# Nanobody interface mutations against a Nonomuraea anti-sigma factor antagonist

Target, the anti-sigma factor antagonist: MIVVTLSAHMTQRRNGLVLVLKGELDFSTTPRLLEAVSDALTGGTANLLIDAGGLTFCDSHGLEGLLEAQKRINRAGGSMELAHVHGRVRRVLDLSGLGRAFTIV

Starting nanobody: QVQLQESGGGTVQPGGSLKLSCSAAPEISSRIQVMGWFRQAPGQEREFVAGILWRSGYTYYADSVKGRFTISRDNAMNAVYLQMNSVKAEDTAVYYCAAVASVRRGDPREQFDYWGQGTQVTVSS

Predicted complex (target, then binder):
């Protein structure tokens, strides 16, 4: 049995649509992220907050997935924000210098 | 133990060019996810210069160097380069190579960030 290590749950909050991530973002789970983003965009949402509070791991494939998600949202005329980036994921973004490519709230 | 080794630093005139190199030791080369360059001038905090996502080759730059510096990689040599063109006095700093590597799950002690010792770049007449 293959266990999926990323949960991507869409929820509506006061400030708009939020995608809550839990687990690990890597090459095997990035499709789940991008599917959720595409579903939100198809539903007419242009702006998306990604709640990264539950992310425990993100490698370079995960970073590429976040960049692609942002690209798709921007093409739709919206913006992407990352919230609650912490721990090892925050350190990866800081050490890579790639955190500056995202709007981190 | 040295895991990243910079070379190519030196003195260069304003408007000139210099190429920095950084090679990764075999112990970490298979785990590299991101490589890049940071710099630190006297009395300043270390600042990001340029980075590259290892697998895709996606590059990104600090605004202060965009258009003047180019980061590139050599997959065969496990090396990253910083081509510095049109250098300015403000580029004088110690340049550090940095890498973010994958970590094994469940090993809290495994280091995932690596730094070189630094190479001095001095822009002077």
């Amino acid at each position: 049995m293959i266990v999926v290590t990323l949960s991507a749950h869409m929820t509506q909050r006061r400030n708009g649509l939020v995608l809550v991530l839990k687990g690990e973002l890597d090459f095997s789970t990035t499709p789940r992220l991008l599917e959720a983003v595409s579903d939100a965009l198809t539903g007419g949402t242009a702006n998306l907050l990604i709640d990264a509070g539950g992310l425990t791991f993100c490698d370079s494939h995960g970073l590429e997935g976040l960049l692609e998600a942002q690209k798709r949202i921007n093409r739709a005329g919206g913006s992407m924000e990352l919230a609650h980036v912490h721990g090892r994921v925050r350190r990866v973004l800081d050490l890579s210098g790639l955190g500056r490519a995202f709007t981190i709230v | 133990q040295v895991q990243l080794q910079e070379s190519g630093g030196g003195t260069v005139q304003p408007g000139g060019s210099l190429k920095l190199s950084c090679s990764a030791a075999p112990e970490i080369s298979s785990r590299i996810q991101v490589m890049g360059w940071f710099r630190q001038a006297p009395g300043q905090e270390r600042e990001f210069v340029a980075g590259i996502l290892w697998r895709s080759g996606y590059t990104y730059y600090a605004d202060s160097v965009k258009g003047r510096f180019t980061i590139s990689r050599d997959n065969a040599m496990n090396a990253v380069y910083l081509q510095m063109n049109s250098v300015k006095a403000e580029d004088t700093a110690v340049y550090y190579c940095a890498a973010v590597a994958s970590v094994r799950r469940g090993d809290p002690r495994e280091q995932f960030d690596y730094w070189g010792q630094g190479t001095q770049v001095t822009v002077s007449s």

The site on the target comprises a helix bearing S60, H61, L63, E64 and L67, a mostly helical stretch from R88 to L98, and the loop residues E24, D26 and F57 to D59. Numbering is sequential along each chain and follows no antibody scheme. All structures and binding effects come from computation rather than measurement. Each trial mutates the baseline, the best nanobody so far, and is compared with it.

## CDR contacts across the site

Trial 1 combines Q33->Y in CDR1, Y60->S in CDR2 and F112->Y in CDR3, and computed binding stays about level. Y33 trades glutamine's hydrogen bonds with target S60 for one to the C58 backbone. The serine keeps tyrosine's bond to the target S96 backbone but loses its packing, while Y112 leaves target V92 and L95 for R88, remaining against R91. The baseline is retained.

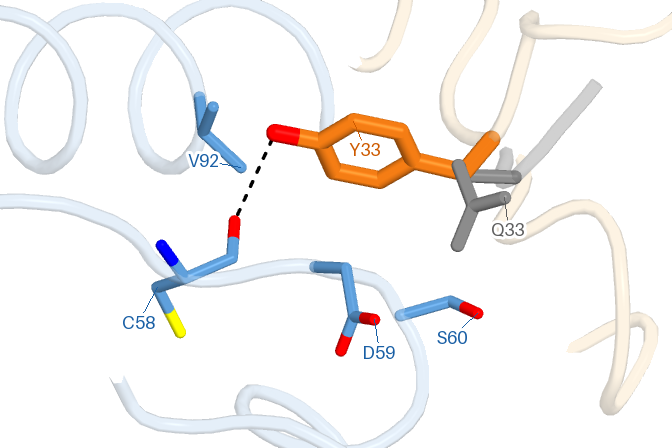
Q33->Y beside target C58, D59, S60 and V92, with the old side chain gray, the new one orange and target residues blue. Throughout, dashed lines are the polar contacts of just the one model drawn; only those that persist from model to model count as bonds in the text.

Trial 2, V100->A with F112->V in CDR3, is predicted to destabilize the complex severely. The original side chains together cover target R91, V92, L95 and S96, and the variant cannot be placed reliably. Shrinking both probably leaves this largely hydrophobic surface poorly covered.

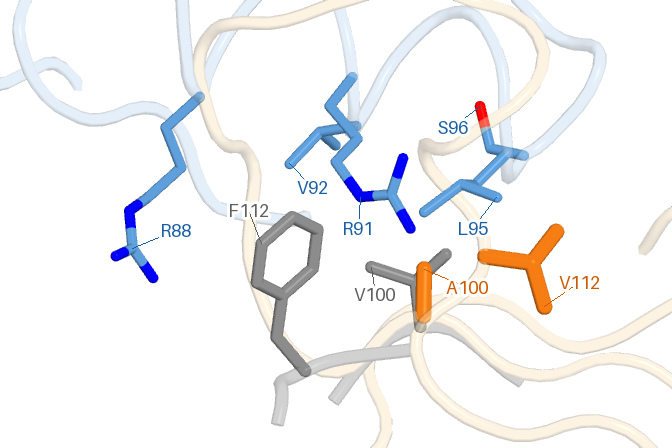
V100->A and F112->V, overlaid on the baseline pose near target R91, V92, L95 and S96.

In trial 3, V34->H in CDR1 and S56->E in CDR2 send computed binding sharply down. In the baseline, V34 rests on target S96 and S56 hydrogen-bonds to target E64. No dependable structure emerges for the variant, but repulsion between the glutamates and a poor fit of histidine are both plausible.

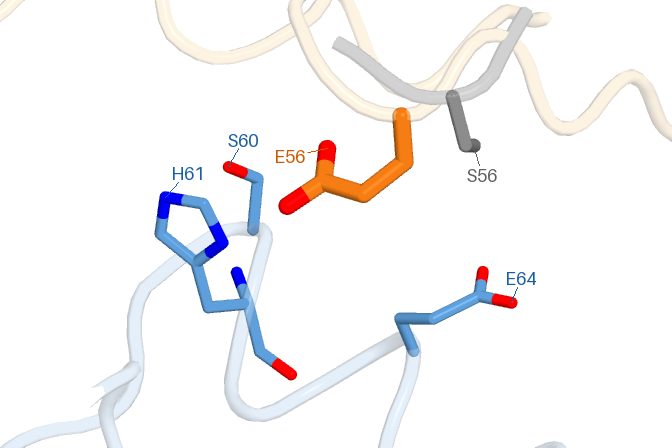
S56->E with target S60, H61 and E64.

Trial 4 joins V34->H to Y58->V in CDR2 and R105->K in CDR3, and is predicted to be very harmful. Y58 ordinarily lies against target L67, and R105 forms a salt bridge with target E24. The new contacts are uncertain. Histidine is a suspect shared with trial 3, but neither trial isolates it.

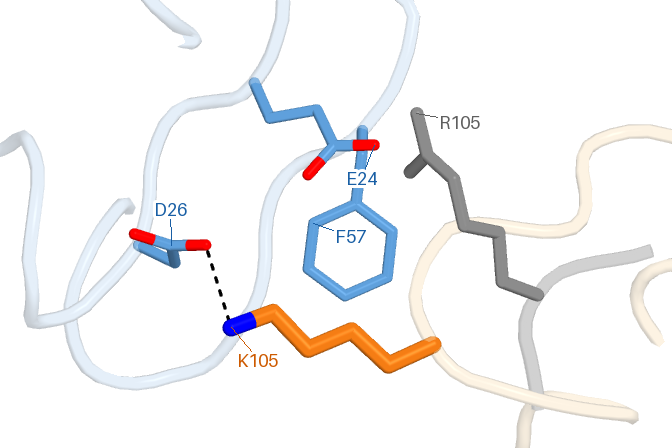
R105->K with target E24, D26 and F57.

Y60->M, F112->W and D113->T, in trial 5, are together predicted to be harmless, and the baseline stands. The nanobody shifts, and M60 reaches target R100 and A101 without the bond to S96. W112 makes no lasting contact, and T113 loses aspartate's salt bridge to target R91. New framework packing, F38 on target L95 and F48 on S96, may compensate.

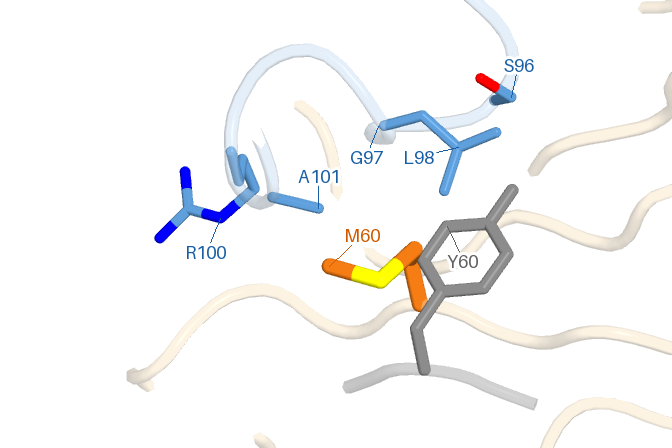
Y60->M with target S96, G97, L98, R100 and A101.

Trial 6 makes V100->G and R105->N in CDR3, and computed binding falls steeply. The mutations remove the side chain lying on target L95 and S96 and the charge paired with target E24. Either loss could explain why the variant finds no well-defined position.

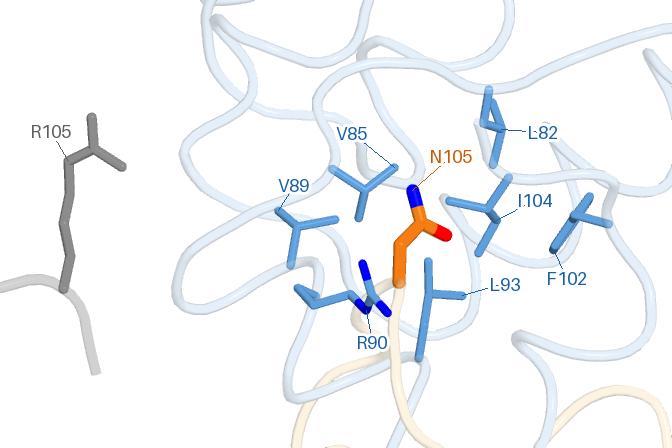
R105->N, overlaid on the baseline pose, with target residues including V85, V89, R90 and L93.

## The helix at E64 and the surface around L95

Trial 7 introduces L53->F and Y58->R in CDR2 with P108->E in CDR3, and is predicted to stabilize the complex greatly. Where leucine touched only target E64, F53 spreads across S60, L63, E64, L67 and L98, suggesting that the ring fills a leucine-lined patch. R58 keeps the contact with target L67, and E108 only grazes R88.

The nanobody also shifts: its Q33 loses hydrogen bonds to target S60, while its R109 gains salt bridges to E24 and D26 and packing against F57. The mutations' separate contributions are unresolved, and all three enter the baseline.

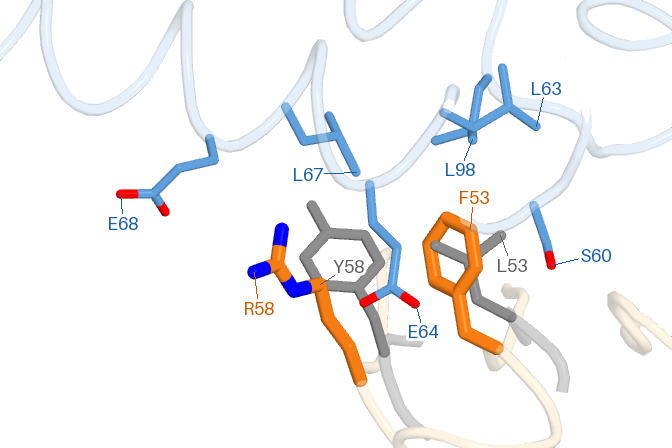
L53->F and Y58->R with target S60, L63, E64, L67, E68 and L98.

With V34->I and D113->N in trial 8, computed binding is essentially unchanged. I34 packs against target S60 and S96, and N113 stays on L95 without the salt bridge to R91. That bridge appears dispensable here, unless isoleucine offsets its loss. Neither mutation is kept.

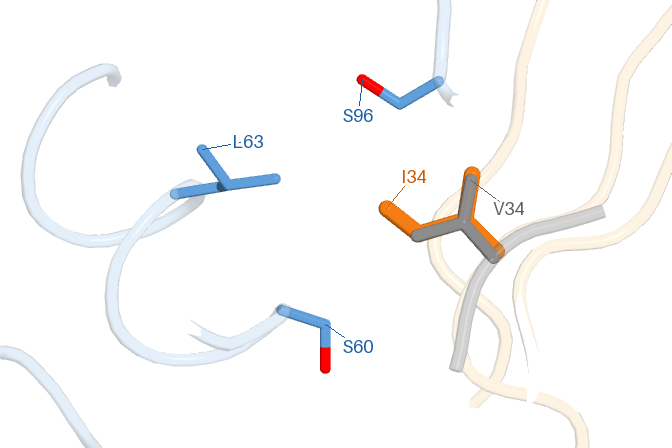
V34->I with target S60, L63 and S96.

Trial 9, V100->L alone, is predicted to be helpful and joins the baseline. Both side chains pack against target L95, and nanobody Q111 loses its contact with V92, so the contacts do not explain the gain. The longer leucine may simply fill the space more snugly.

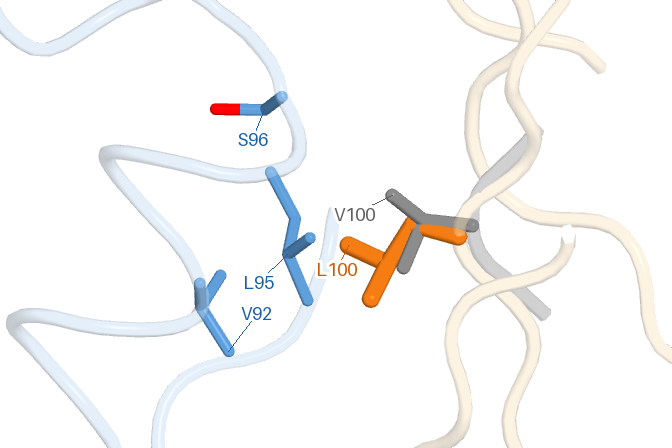
V100->L with target V92, L95 and S96.

Trial 10, D113->Q alone, is predicted to be very harmful. Glutamine replaces the salt bridge to target R91 with a hydrogen bond to the L95 backbone. Nanobody R58 leaves target L67 to pair with E64 and E68, and CDR3 loses contacts with R88 and F57. Since asparagine and threonine are tolerated in earlier combinations, glutamine's length and these rearrangements may matter more than the missing charge.

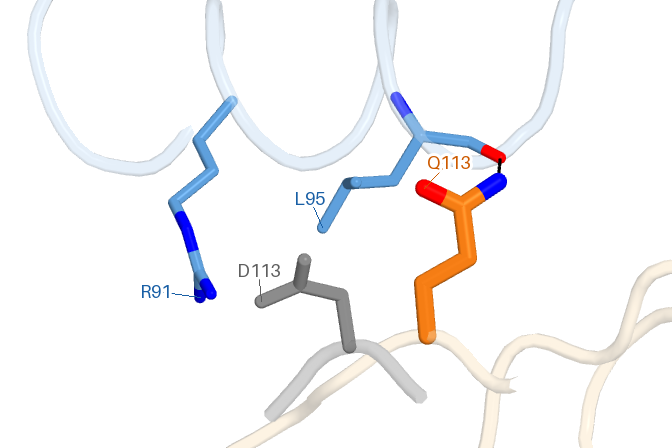
D113->Q with target R91 and L95.

## The CDR2 face

In trial 11, F53->N, R58->S and D113->N are predicted to destabilize the complex heavily. The variant has no reliable placement. Small polar residues are probably poor substitutes for the ring and long side chain that cover target L63, L67 and L98, and the charge facing R91 is also gone.

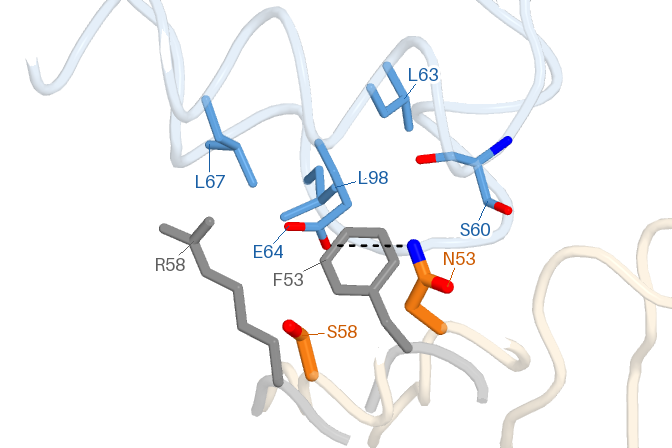
F53->N and R58->S with target S60, L63, E64, L67 and L98.

Trial 12 makes only S56->V, and computed binding goes far down. Valine cannot reproduce serine's hydrogen bond to target E64 and scarcely reaches it, while nanobody R58 comes away from L67. A hydroxyl likely suits this carboxylate much better than a branched nonpolar group does.

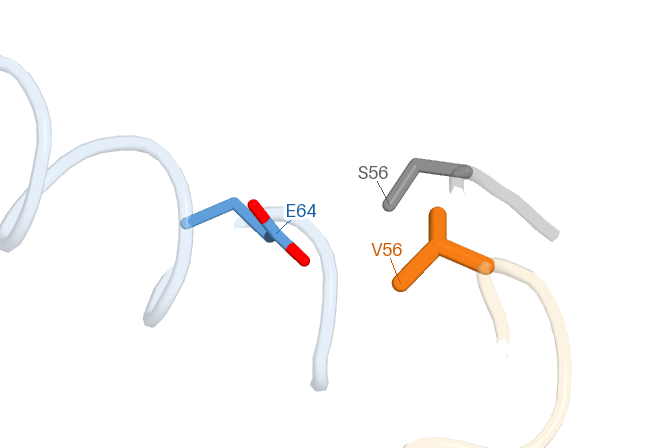
S56->V with target E64.

V34->L and Y60->F, paired in trial 13, are predicted to do substantial harm. V34 lightly brushes target S60 and S96, and Y60 bonds to the S96 backbone; the variant's contacts cannot be established. Phenylalanine lacks the hydroxyl, but so does the methionine tolerated in trial 5, so leucine's shape at position 34 may contribute.

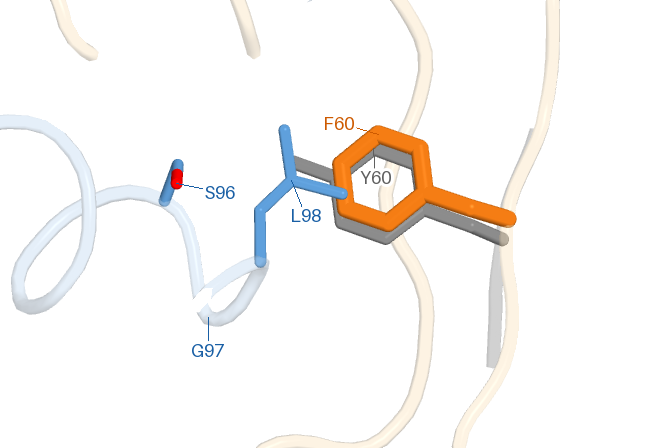
Y60->F with target S96, G97 and L98.

Trial 14 pairs R58->N with D113->A, and computed binding drops markedly. N58 hydrogen-bonds to target E64 instead of lying on L67, and A113 touches L95 but cannot pair with R91. Either loss may be responsible.

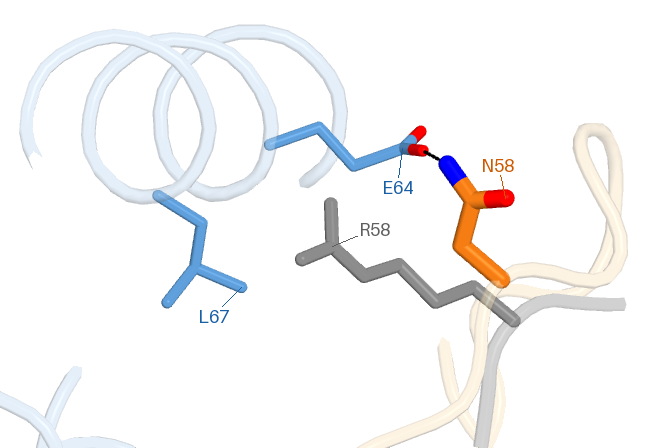
R58->N with target E64 and L67.

Trial 15 applies F53->L, S56->N and R58->T, which are predicted to destabilize the complex strongly. N56 preserves the bond to target E64, but L53 reaches only L98 and T58 has no stable partner. Nanobody Y60 loses its bond to target S96, although Q33 regains those to S60. Uncovering target L63 and L67 is a likely cost.

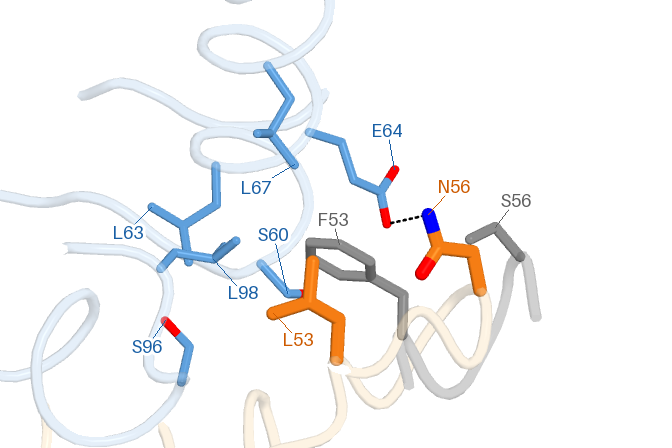
F53->L and S56->N with target S60, L63, E64, L67, S96 and L98.

## CDR3 and the loop at F57

In trial 16, S102->L and Q111->I raise computed binding, and both are kept. L102 reaches target F57, where serine had no steady contact. I111 gives up glutamine's bond to the target C58 backbone, stays on F57, adds packing against D59 and V92, and hydrogen-bonds through its backbone to R91. Fuller nonpolar coverage of F57 and V92 probably helps, though neither mutation is tested alone.

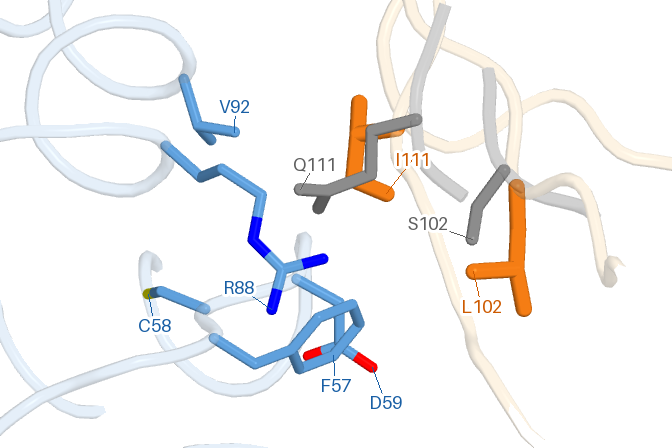
S102->L and Q111->I with target F57, C58, D59, R88 and V92.

## The whole interface

The best design carries L53->F, Y58->R, V100->L, S102->L, P108->E and Q111->I. It is predicted to bind far better than the starting nanobody, with a confidently modelled interface.

Its sequence: QVQLQESGGGTVQPGGSLKLSCSAAPEISSRIQVMGWFRQAPGQEREFVAGIFWRSGRTYYADSVKGRFTISRDNAMNAVYLQMNSVKAEDTAVYYCAALALVRRGDEREIFDYWGQGTQVTVSS

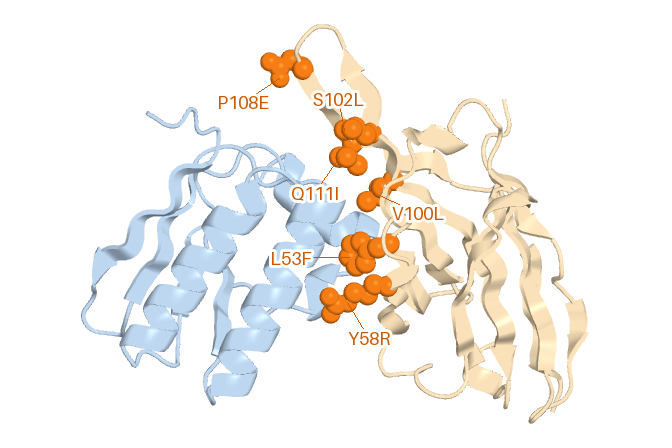
The whole complex, with the target pale blue, the nanobody pale orange and side chains that differ from the start as orange spheres.

The predictions favor sizeable hydrophobic side chains on the binder: an aromatic ring at 53 over target L63, L67 and L98, leucine at 100 against L95, and aliphatic residues at 102 and 111 around F57. Position 58 appears to need enough length to reach target L67. Polar contacts surround this packing, with nanobody S56 bonding to target E64, Y60 to the S96 backbone, R109 to E24 and D26, and D113 to R91. Positions 60 and 113 accept some replacements in combination.

The clearest things to avoid are valine at 56 and glutamine at 113. Combined mutations also argue, less directly, against shrinking 53, 58 or 100, putting histidine or leucine at 34, and placing an acidic side chain opposite target E64.